Scientist: The target is a bacterial HTH arsR-type domain-containing protein.

Target sequence: MLCELHADMCKIFSHPVRLRILGALRDGEECVKEIARKLGVGFGTVSPHLLMMKRRGVLLSRKDANRIYYRLAAPRMLEAFDLIRDILSERIRKQAQIVGGTRS

Starting minibinder: QLEELLESGLVKEEFEEVFDEAEEKYDIADEYMEIMESFYDKNGLDPFDPEHQQYFYSLIINFLKSALKNEISEEEFKEALKEIAQ

Structure prediction before any mutation:
């Protein structure tokens, strides 16, 4: 049970667009147009990810006037994201020191 | 199979072009998100299923093109857009 729930949460980290959405929301909520602008992608690219992330409870939204703002439901998720990025960065740095070439 | 991939890519590309024009005129991104969510939830659709995407994009493209061509008011546009989700 818990392992399945954990795996489902980890699926959020399995797509670059979703990782970039998490990054765009690091410092607070953003409207959908600003999220698309920050990512530099079309609205058709970002909107299915926002829907999926909201369905999974990773994002919350609120409406203010004519704008919908998205925010992270649990900002501590960024701590997990940052740890994974730190680990990856260290591996890349060590591989660059050892081989001095292209990694495949 | 190749034709299906090309058609799917063409539909998404067409959506992006038409959506950008409509967004500039009608400021619709927020309403679109609500309607997409309602439509997908009511119909049990998967936002990443290519067939569901193609169906929804084609529906929206047809609506957006008609609205832009006829230059309907912002109020008429947003009301009609909500009807798509019904």
């Amino acid at each position: 049970m818990l392992c399945e729930l954990h795996a489902d949460m980890c699926k959020i980290f399995s797509h670059p667009v979703r990782l970039r959405i998490l990054g765009a929301l690091r410092d607070g909520e953003e409207c959908v147009k600003e999220i698309a602008r920050k990512l530099g992608v079309g609205f058709g690219t970002v909107s299915p990810h926002l829907l999926m992330m909201k369905r999974r409870g990773v994002l919350l939204s609120r409406k203010d006037a004519n704008r919908i703002y998205y925010r992270l439901a649990a900002p501590r998720m960024l701590e997990a994201f940052d740890l994974i990025r730190d680990i990856l960065s260290e591996r890349i740095r060590k591989q660059a020191q050892i081989v001095g070439g292209t990694r495949s | 199979q190749l034709e299906e991939l090309l058609e799917s890519g063409l539909v998404k590309e067409e959506f992006e072009e038409v959506f950008d024009e409509a967004e500039e005129k009608y400021d619709i991104a927020d309403e679109y998100m609500e309607i997409m969510e309602s439509f997908y939830d009511k119909n049990g659709l998967d936002p990443f299923d290519p067939e569901h995407q193609q169906y929804f994009y084609s529906l929206i493209i047809n609506f957006l093109k008609s609205a832009l061509k006829n230059e309907i008011s912002e109020e008429e546009f947003k009301e009609a857009l909500k009807e798509i989700a019904q």

Colleague: All structures and binding changes here are predictions from a computational model, not measurements.

Scientist: What do A29D and F48H do in the first round?

Colleague: They rank far worse, with no reliable pose. The baseline's Ala29, in helix 2, rests against target Lys33 and Phe43, and its loop residue Phe48 covers target Pro48, His49 and Met52. Aspartate beside the target's aromatic ring may be costly.

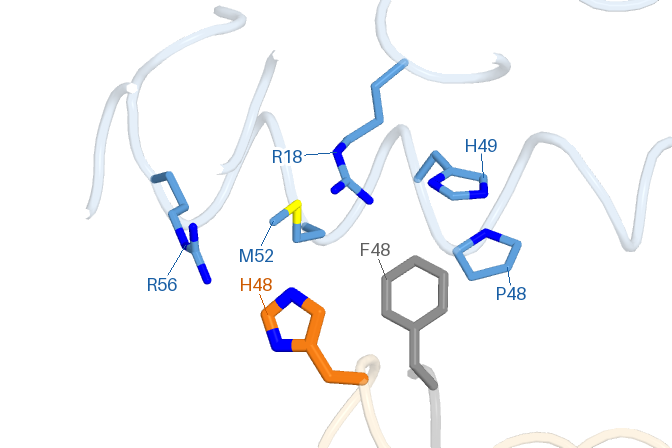
F48H overlaid on the baseline pose near target Pro48, His49 and Met52, with the old side chain gray, the new orange and target residues blue. The close-ups each come from a single predicted structure, whose polar contacts are dashed; the text counts only contacts that most of the models share.

Scientist: And E16Y, D41E, L45Q and P47W?

Colleague: Predicted affinity is far lower, and the binder shifts. In helix 1, Glu16 hydrogen-bonds to the backbone of target Phe43, Gly44 and Thr45, whereas tyrosine merely lies against that stretch. The binder also loses Asp41's salt bridge to target Arg55 and Pro47's packing on target Pro48 and Leu51.

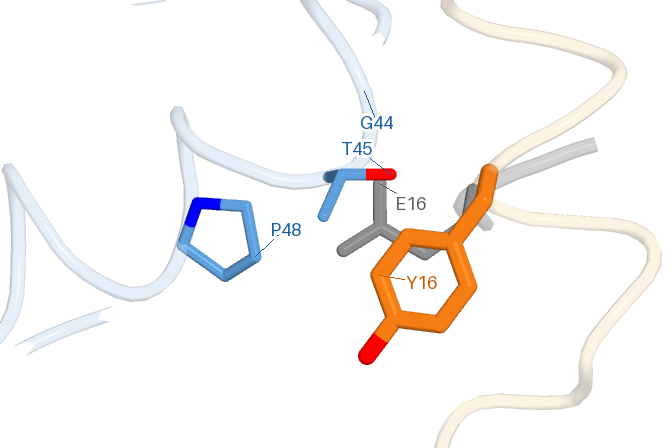
E16Y near target Gly44 and Thr45, with the old binder overlaid on the new pose.

Scientist: What about A29F, M36Y, D41W and F48T?

Colleague: A large predicted loss, leaving the placement uncertain. Binder Met36, in helix 2, normally fits against target Ser47, Pro48 and Leu51. Rigid rings there and at position 29 may crowd the interface.

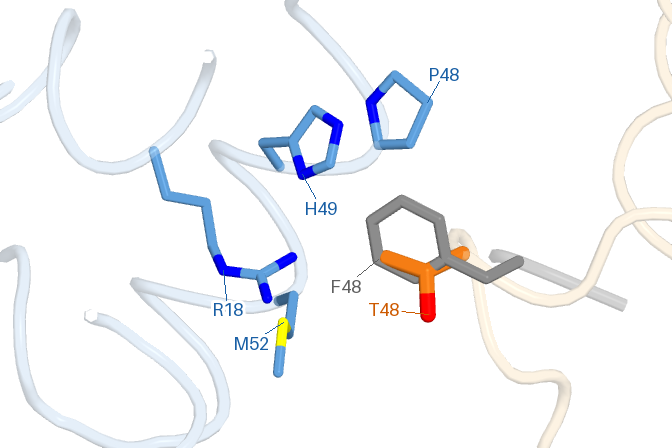
F48T near target Pro48, His49 and Met52.

Scientist: Next come K12R, M33P, L45F and F48K.

Colleague: These are computed to be strongly unfavorable, without a dependable pose. Binder Met33 ordinarily nestles among target Val32, Phe43, Ser47 and Leu50. Proline would remove that reach and could kink helix 2, though its effect isn't isolated.

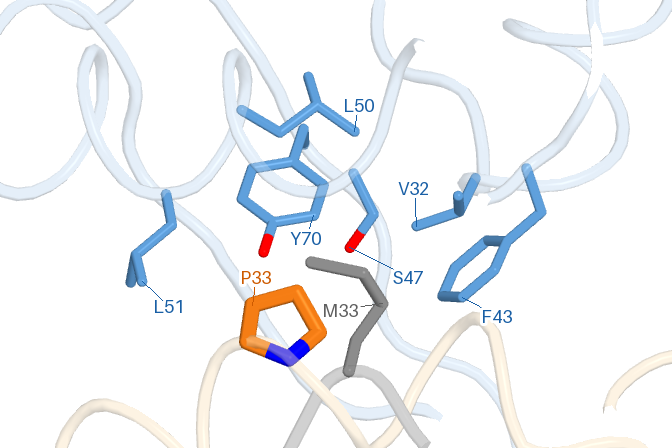
M33P near target Val32, Phe43, Ser47 and Leu50.

Scientist: How do D46T and F48Y fare?

Colleague: They rank worse. Binder loop position 46 only grazes target Arg55 either way. Tyr48 keeps target Met52 but leaves Pro48 and His49. That may matter, though binder Pro47 gains packing, so the contacts explain this only partly.

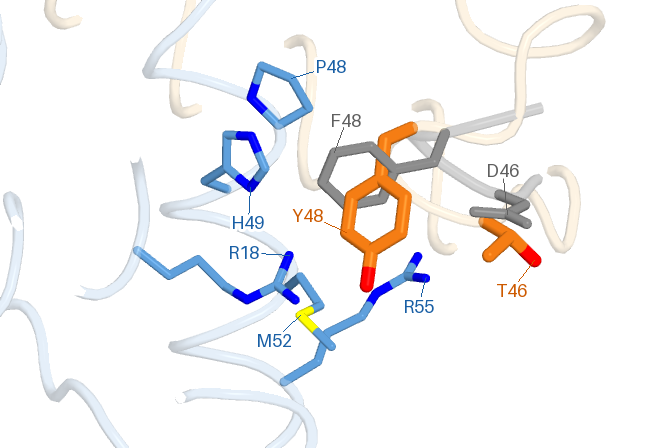
F48Y and D46T near target Pro48, His49, Met52 and Arg55.

Scientist: And E23K, Y32R, E37T and P47L?

Colleague: They are predicted to diminish binding sharply, and no trustworthy pose emerges. The baseline's Glu23 and Glu37 pair with target Lys33 and Lys54, respectively. Removing both acids while adding positive charges probably suits this basic surface poorly.

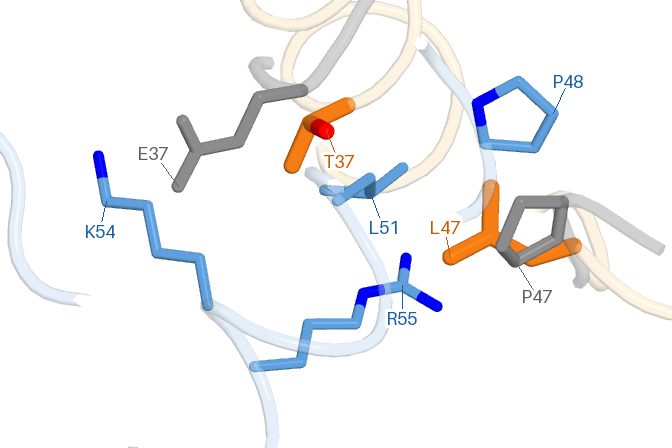
P47L and E37T overlaid on the baseline pose near target Pro48, Leu51 and Lys54.

Scientist: What happens with K12E, F19K, Y32E and E37Y?

Colleague: The variant ranks far worse and cannot be placed confidently. Binder Phe19 and Tyr32, from helices 1 and 2, both lean on target Phe43. Charged replacements plausibly spoil that hydrophobic cluster, and tyrosine at 37 cannot form a salt bridge with target Lys54.

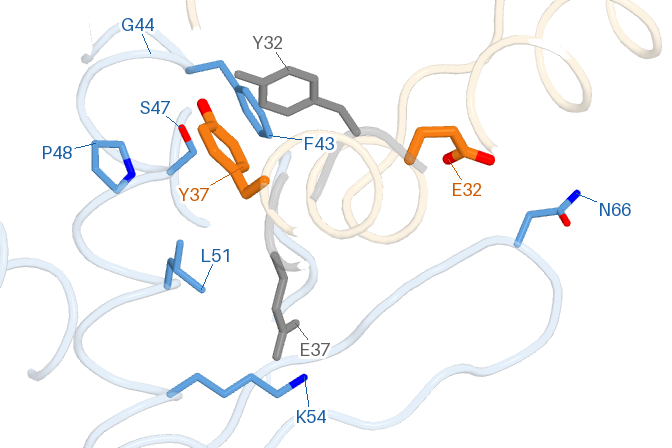
E37Y and Y32E overlaid on the baseline pose near target Phe43, Leu51 and Lys54.

Scientist: Then A29V, M33R, L45Y and F48Q?

Colleague: Predicted affinity is much lower, with the pose unresolved. Arginine would put a charge where binder Met33 meets target Val32, Phe43 and Leu50. That is a likely liability, but the other changes could contribute.

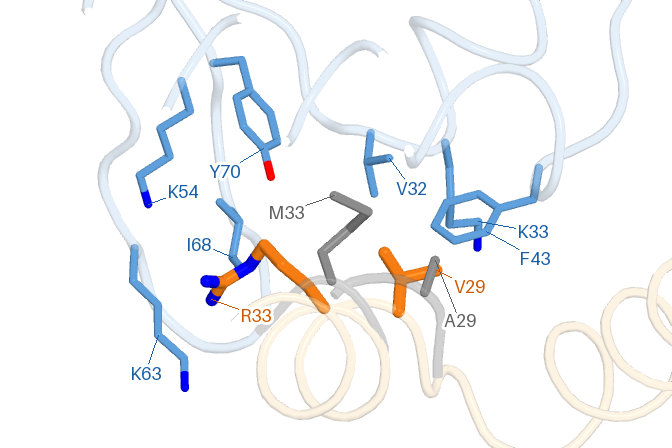
M33R and A29V overlaid on the baseline pose near target Val32, Lys33 and Phe43.

Scientist: How about D27W, Y40D, P47L and Y57W?

Colleague: Together they give a large predicted loss. Binder loop residue Asp27 bridges to target Lys33 and Arg67, while tryptophan finds no lasting partner. Asp40 trades packing on target Leu51 for a salt bridge with Arg55. Leu47 lets go of target Pro48, and Trp57 touches target Gly44 without tyrosine's hydrogen bond.

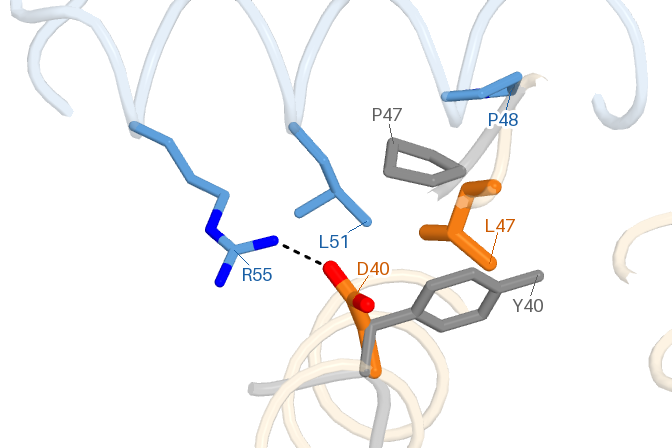
P47L and Y40D near target Pro48, Leu51 and Arg55.

Scientist: And D27V with E37D?

Colleague: That pair ranks far worse. Binder Asp37 still pairs with target Lys54 and adds Arg55, though it no longer packs against the lysine. Val27 gives up the salt bridges to target Lys33 and Arg67, which seems the likelier cost.

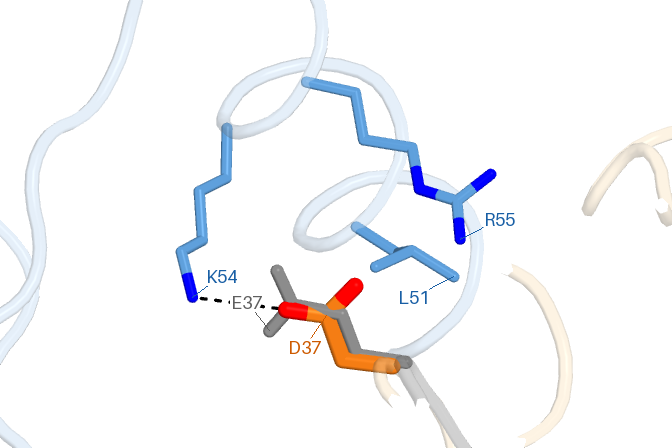
E37D near target Leu51, Lys54 and Arg55.

Scientist: What do E16N and F48E do?

Colleague: They are predicted to boost binding and enter the baseline. Binder Asn16 retains hydrogen bonds to the backbone of target Phe43 and Gly44, although the bonds to Thr45 go. Glu48 stays against target Met52 and gains a salt bridge with Arg56, while binder Pro47 and Gln53 add packing. Charge pairing may outweigh the lost aromatic contact, but neither change is tested alone.

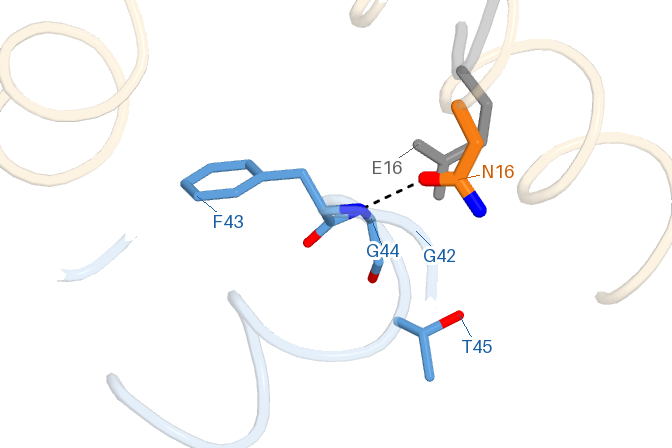
E16N near target Gly42, Phe43, Gly44 and Thr45.

Scientist: Next are K12L, Y32M, D41G and D46E.

Colleague: A predicted gain, so all are carried forward. Leu12 in helix 1 settles onto target Gly44, which lysine only brushed, and Met32 maintains contact with target Phe43. Gly41 surrenders the salt bridge to target Arg55, but Glu46, longer than aspartate, takes it over. Binder Phe15 and Met36 also reach target Phe43, so closer hydrophobic packing may help.

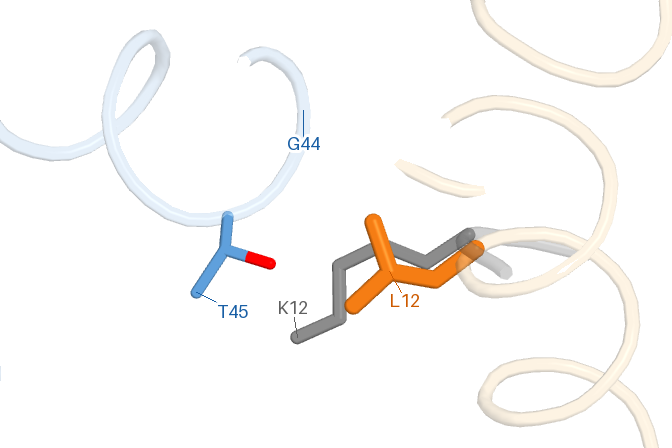
K12L near target Gly44 and Thr45.

Scientist: What about D27P and Y40W?

Colleague: They are computed to be unfavorable. Trp40, in helix 2, lies against target Pro48 and Leu51 but lacks the baseline's backbone hydrogen bond to Arg55. Pro27 forfeits the salt bridge to target Arg67. The added packing apparently doesn't compensate.

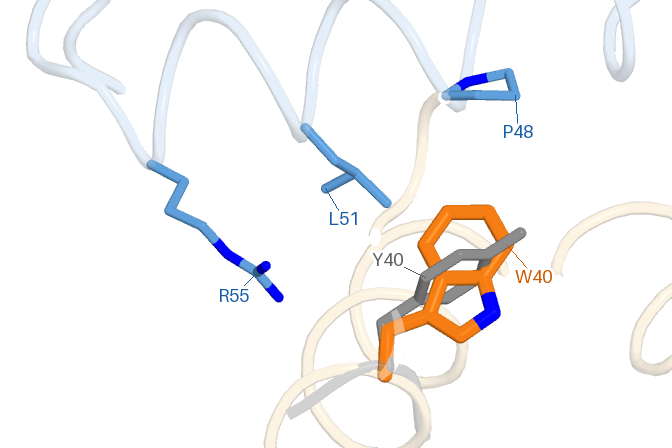
Y40W near target Pro48, Leu51 and Arg55.

Scientist: And E31D with I72L?

Colleague: The ranking is essentially unchanged, and the baseline stays. Both are conservative swaps, in helix 2 and a loop, and neither position engages the target steadily before or after.

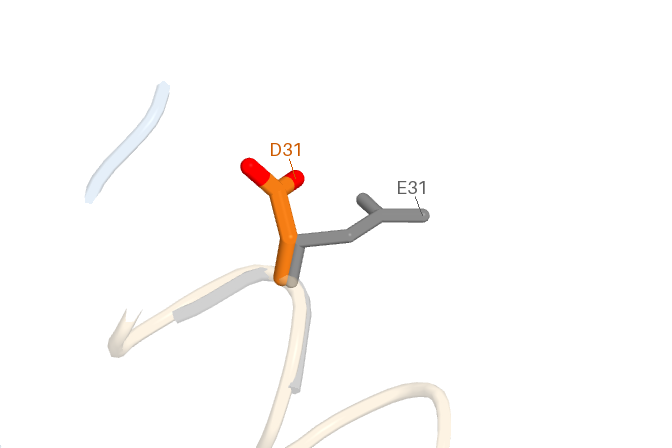
E31D, with no target residue close enough to draw.

Scientist: How do L12F, F15V, N16S and A29V fare?

Colleague: Predicted affinity is far lower. Phe12 still meets target Gly44, and Val29 adds target Val32. However, the shorter Val15 and Ser16 lose their hold around target Phe43 and Gly44, probably loosening helix 1.

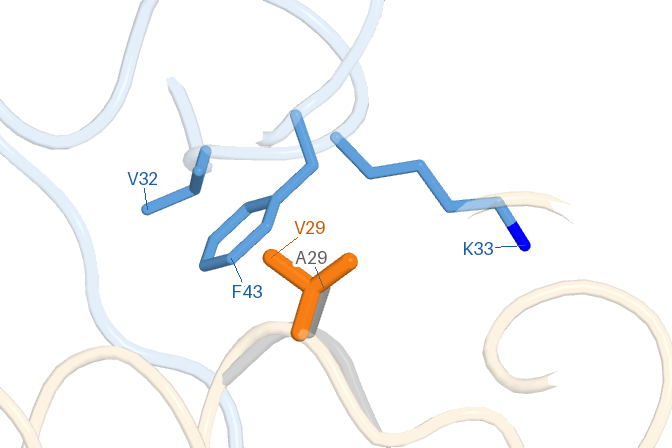
A29V near target Val32, Lys33 and Phe43.

Scientist: Then F15G, E23K, E37K and E48P?

Colleague: These rank far worse, with no credible pose. The binder gives up Phe15's ring and the acids that pair with target Lys33, Lys54 and Arg56. The new lysines may also be repelled.

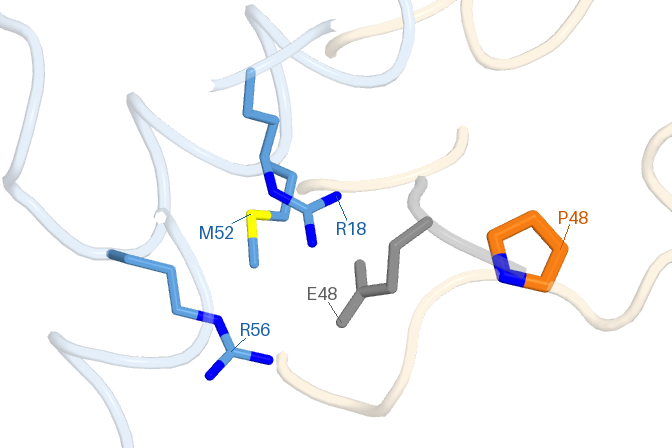
E48P overlaid on the baseline pose near target Arg18, Met52 and Arg56.

Scientist: And A29S, D30G, E48M and A80R?

Colleague: They bring a predicted loss. Ser29 still touches target Phe43, and Arg80 stays off the interface. In helix 2, Asp30 pairs with target Arg67 and hydrogen-bonds to the Ile68 backbone, whereas glycine makes only a backbone bond with Asn66. Met48 packs on target Pro48, His49 and Met52 but cannot pair with Arg56. The missing acids plausibly explain the result.

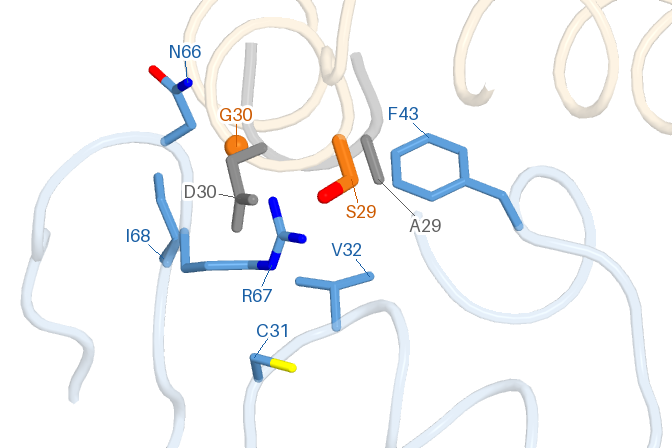
D30G and A29S near target Phe43, Asn66, Arg67 and Ile68.

Scientist: Which design is best overall?

Colleague: The one from round twelve, carrying K12L, E16N, Y32M, D41G, D46E and F48E. It ranks better than the start and has a confidently predicted interface.

Final sequence: QLEELLESGLVLEEFNEVFDEAEEKYDIADEMMEIMESFYGKNGLEPEDPEHQQYFYSLIINFLKSALKNEISEEEFKEALKEIAQ

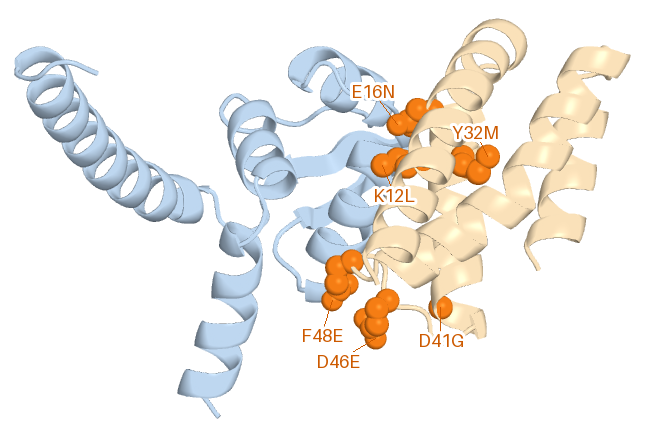
The final complex, with the target pale blue, the binder pale orange and changed side chains as orange spheres.

Scientist: What does this target want from a binder?

Colleague: The predictions favor a hydrophobic center ringed by acids, although grouped changes leave individual contributions uncertain. Binder Phe15, Phe19, Ala29, Met32, Met33 and Met36 surround target Phe43, with Leu12 on Gly44 and Pro47 against the target's Pro48, Leu51 and Met52. Binder Asn16 and Tyr57 supply hydrogen bonds to the target backbone around Gly44.

At the rim, binder Glu23 pairs with target Lys33, Asp27 and Asp30 with Arg67, Glu34 with Lys63, Glu37 with Lys54, Glu46 with Arg55, and Glu48 with Arg56. The predictions favor keeping these acids, especially Asp27, and keeping alanine at 29. They argue against charges in the hydrophobic cluster, proline within helix 2, shrinking Phe15, and lysines facing the target's positive side chains.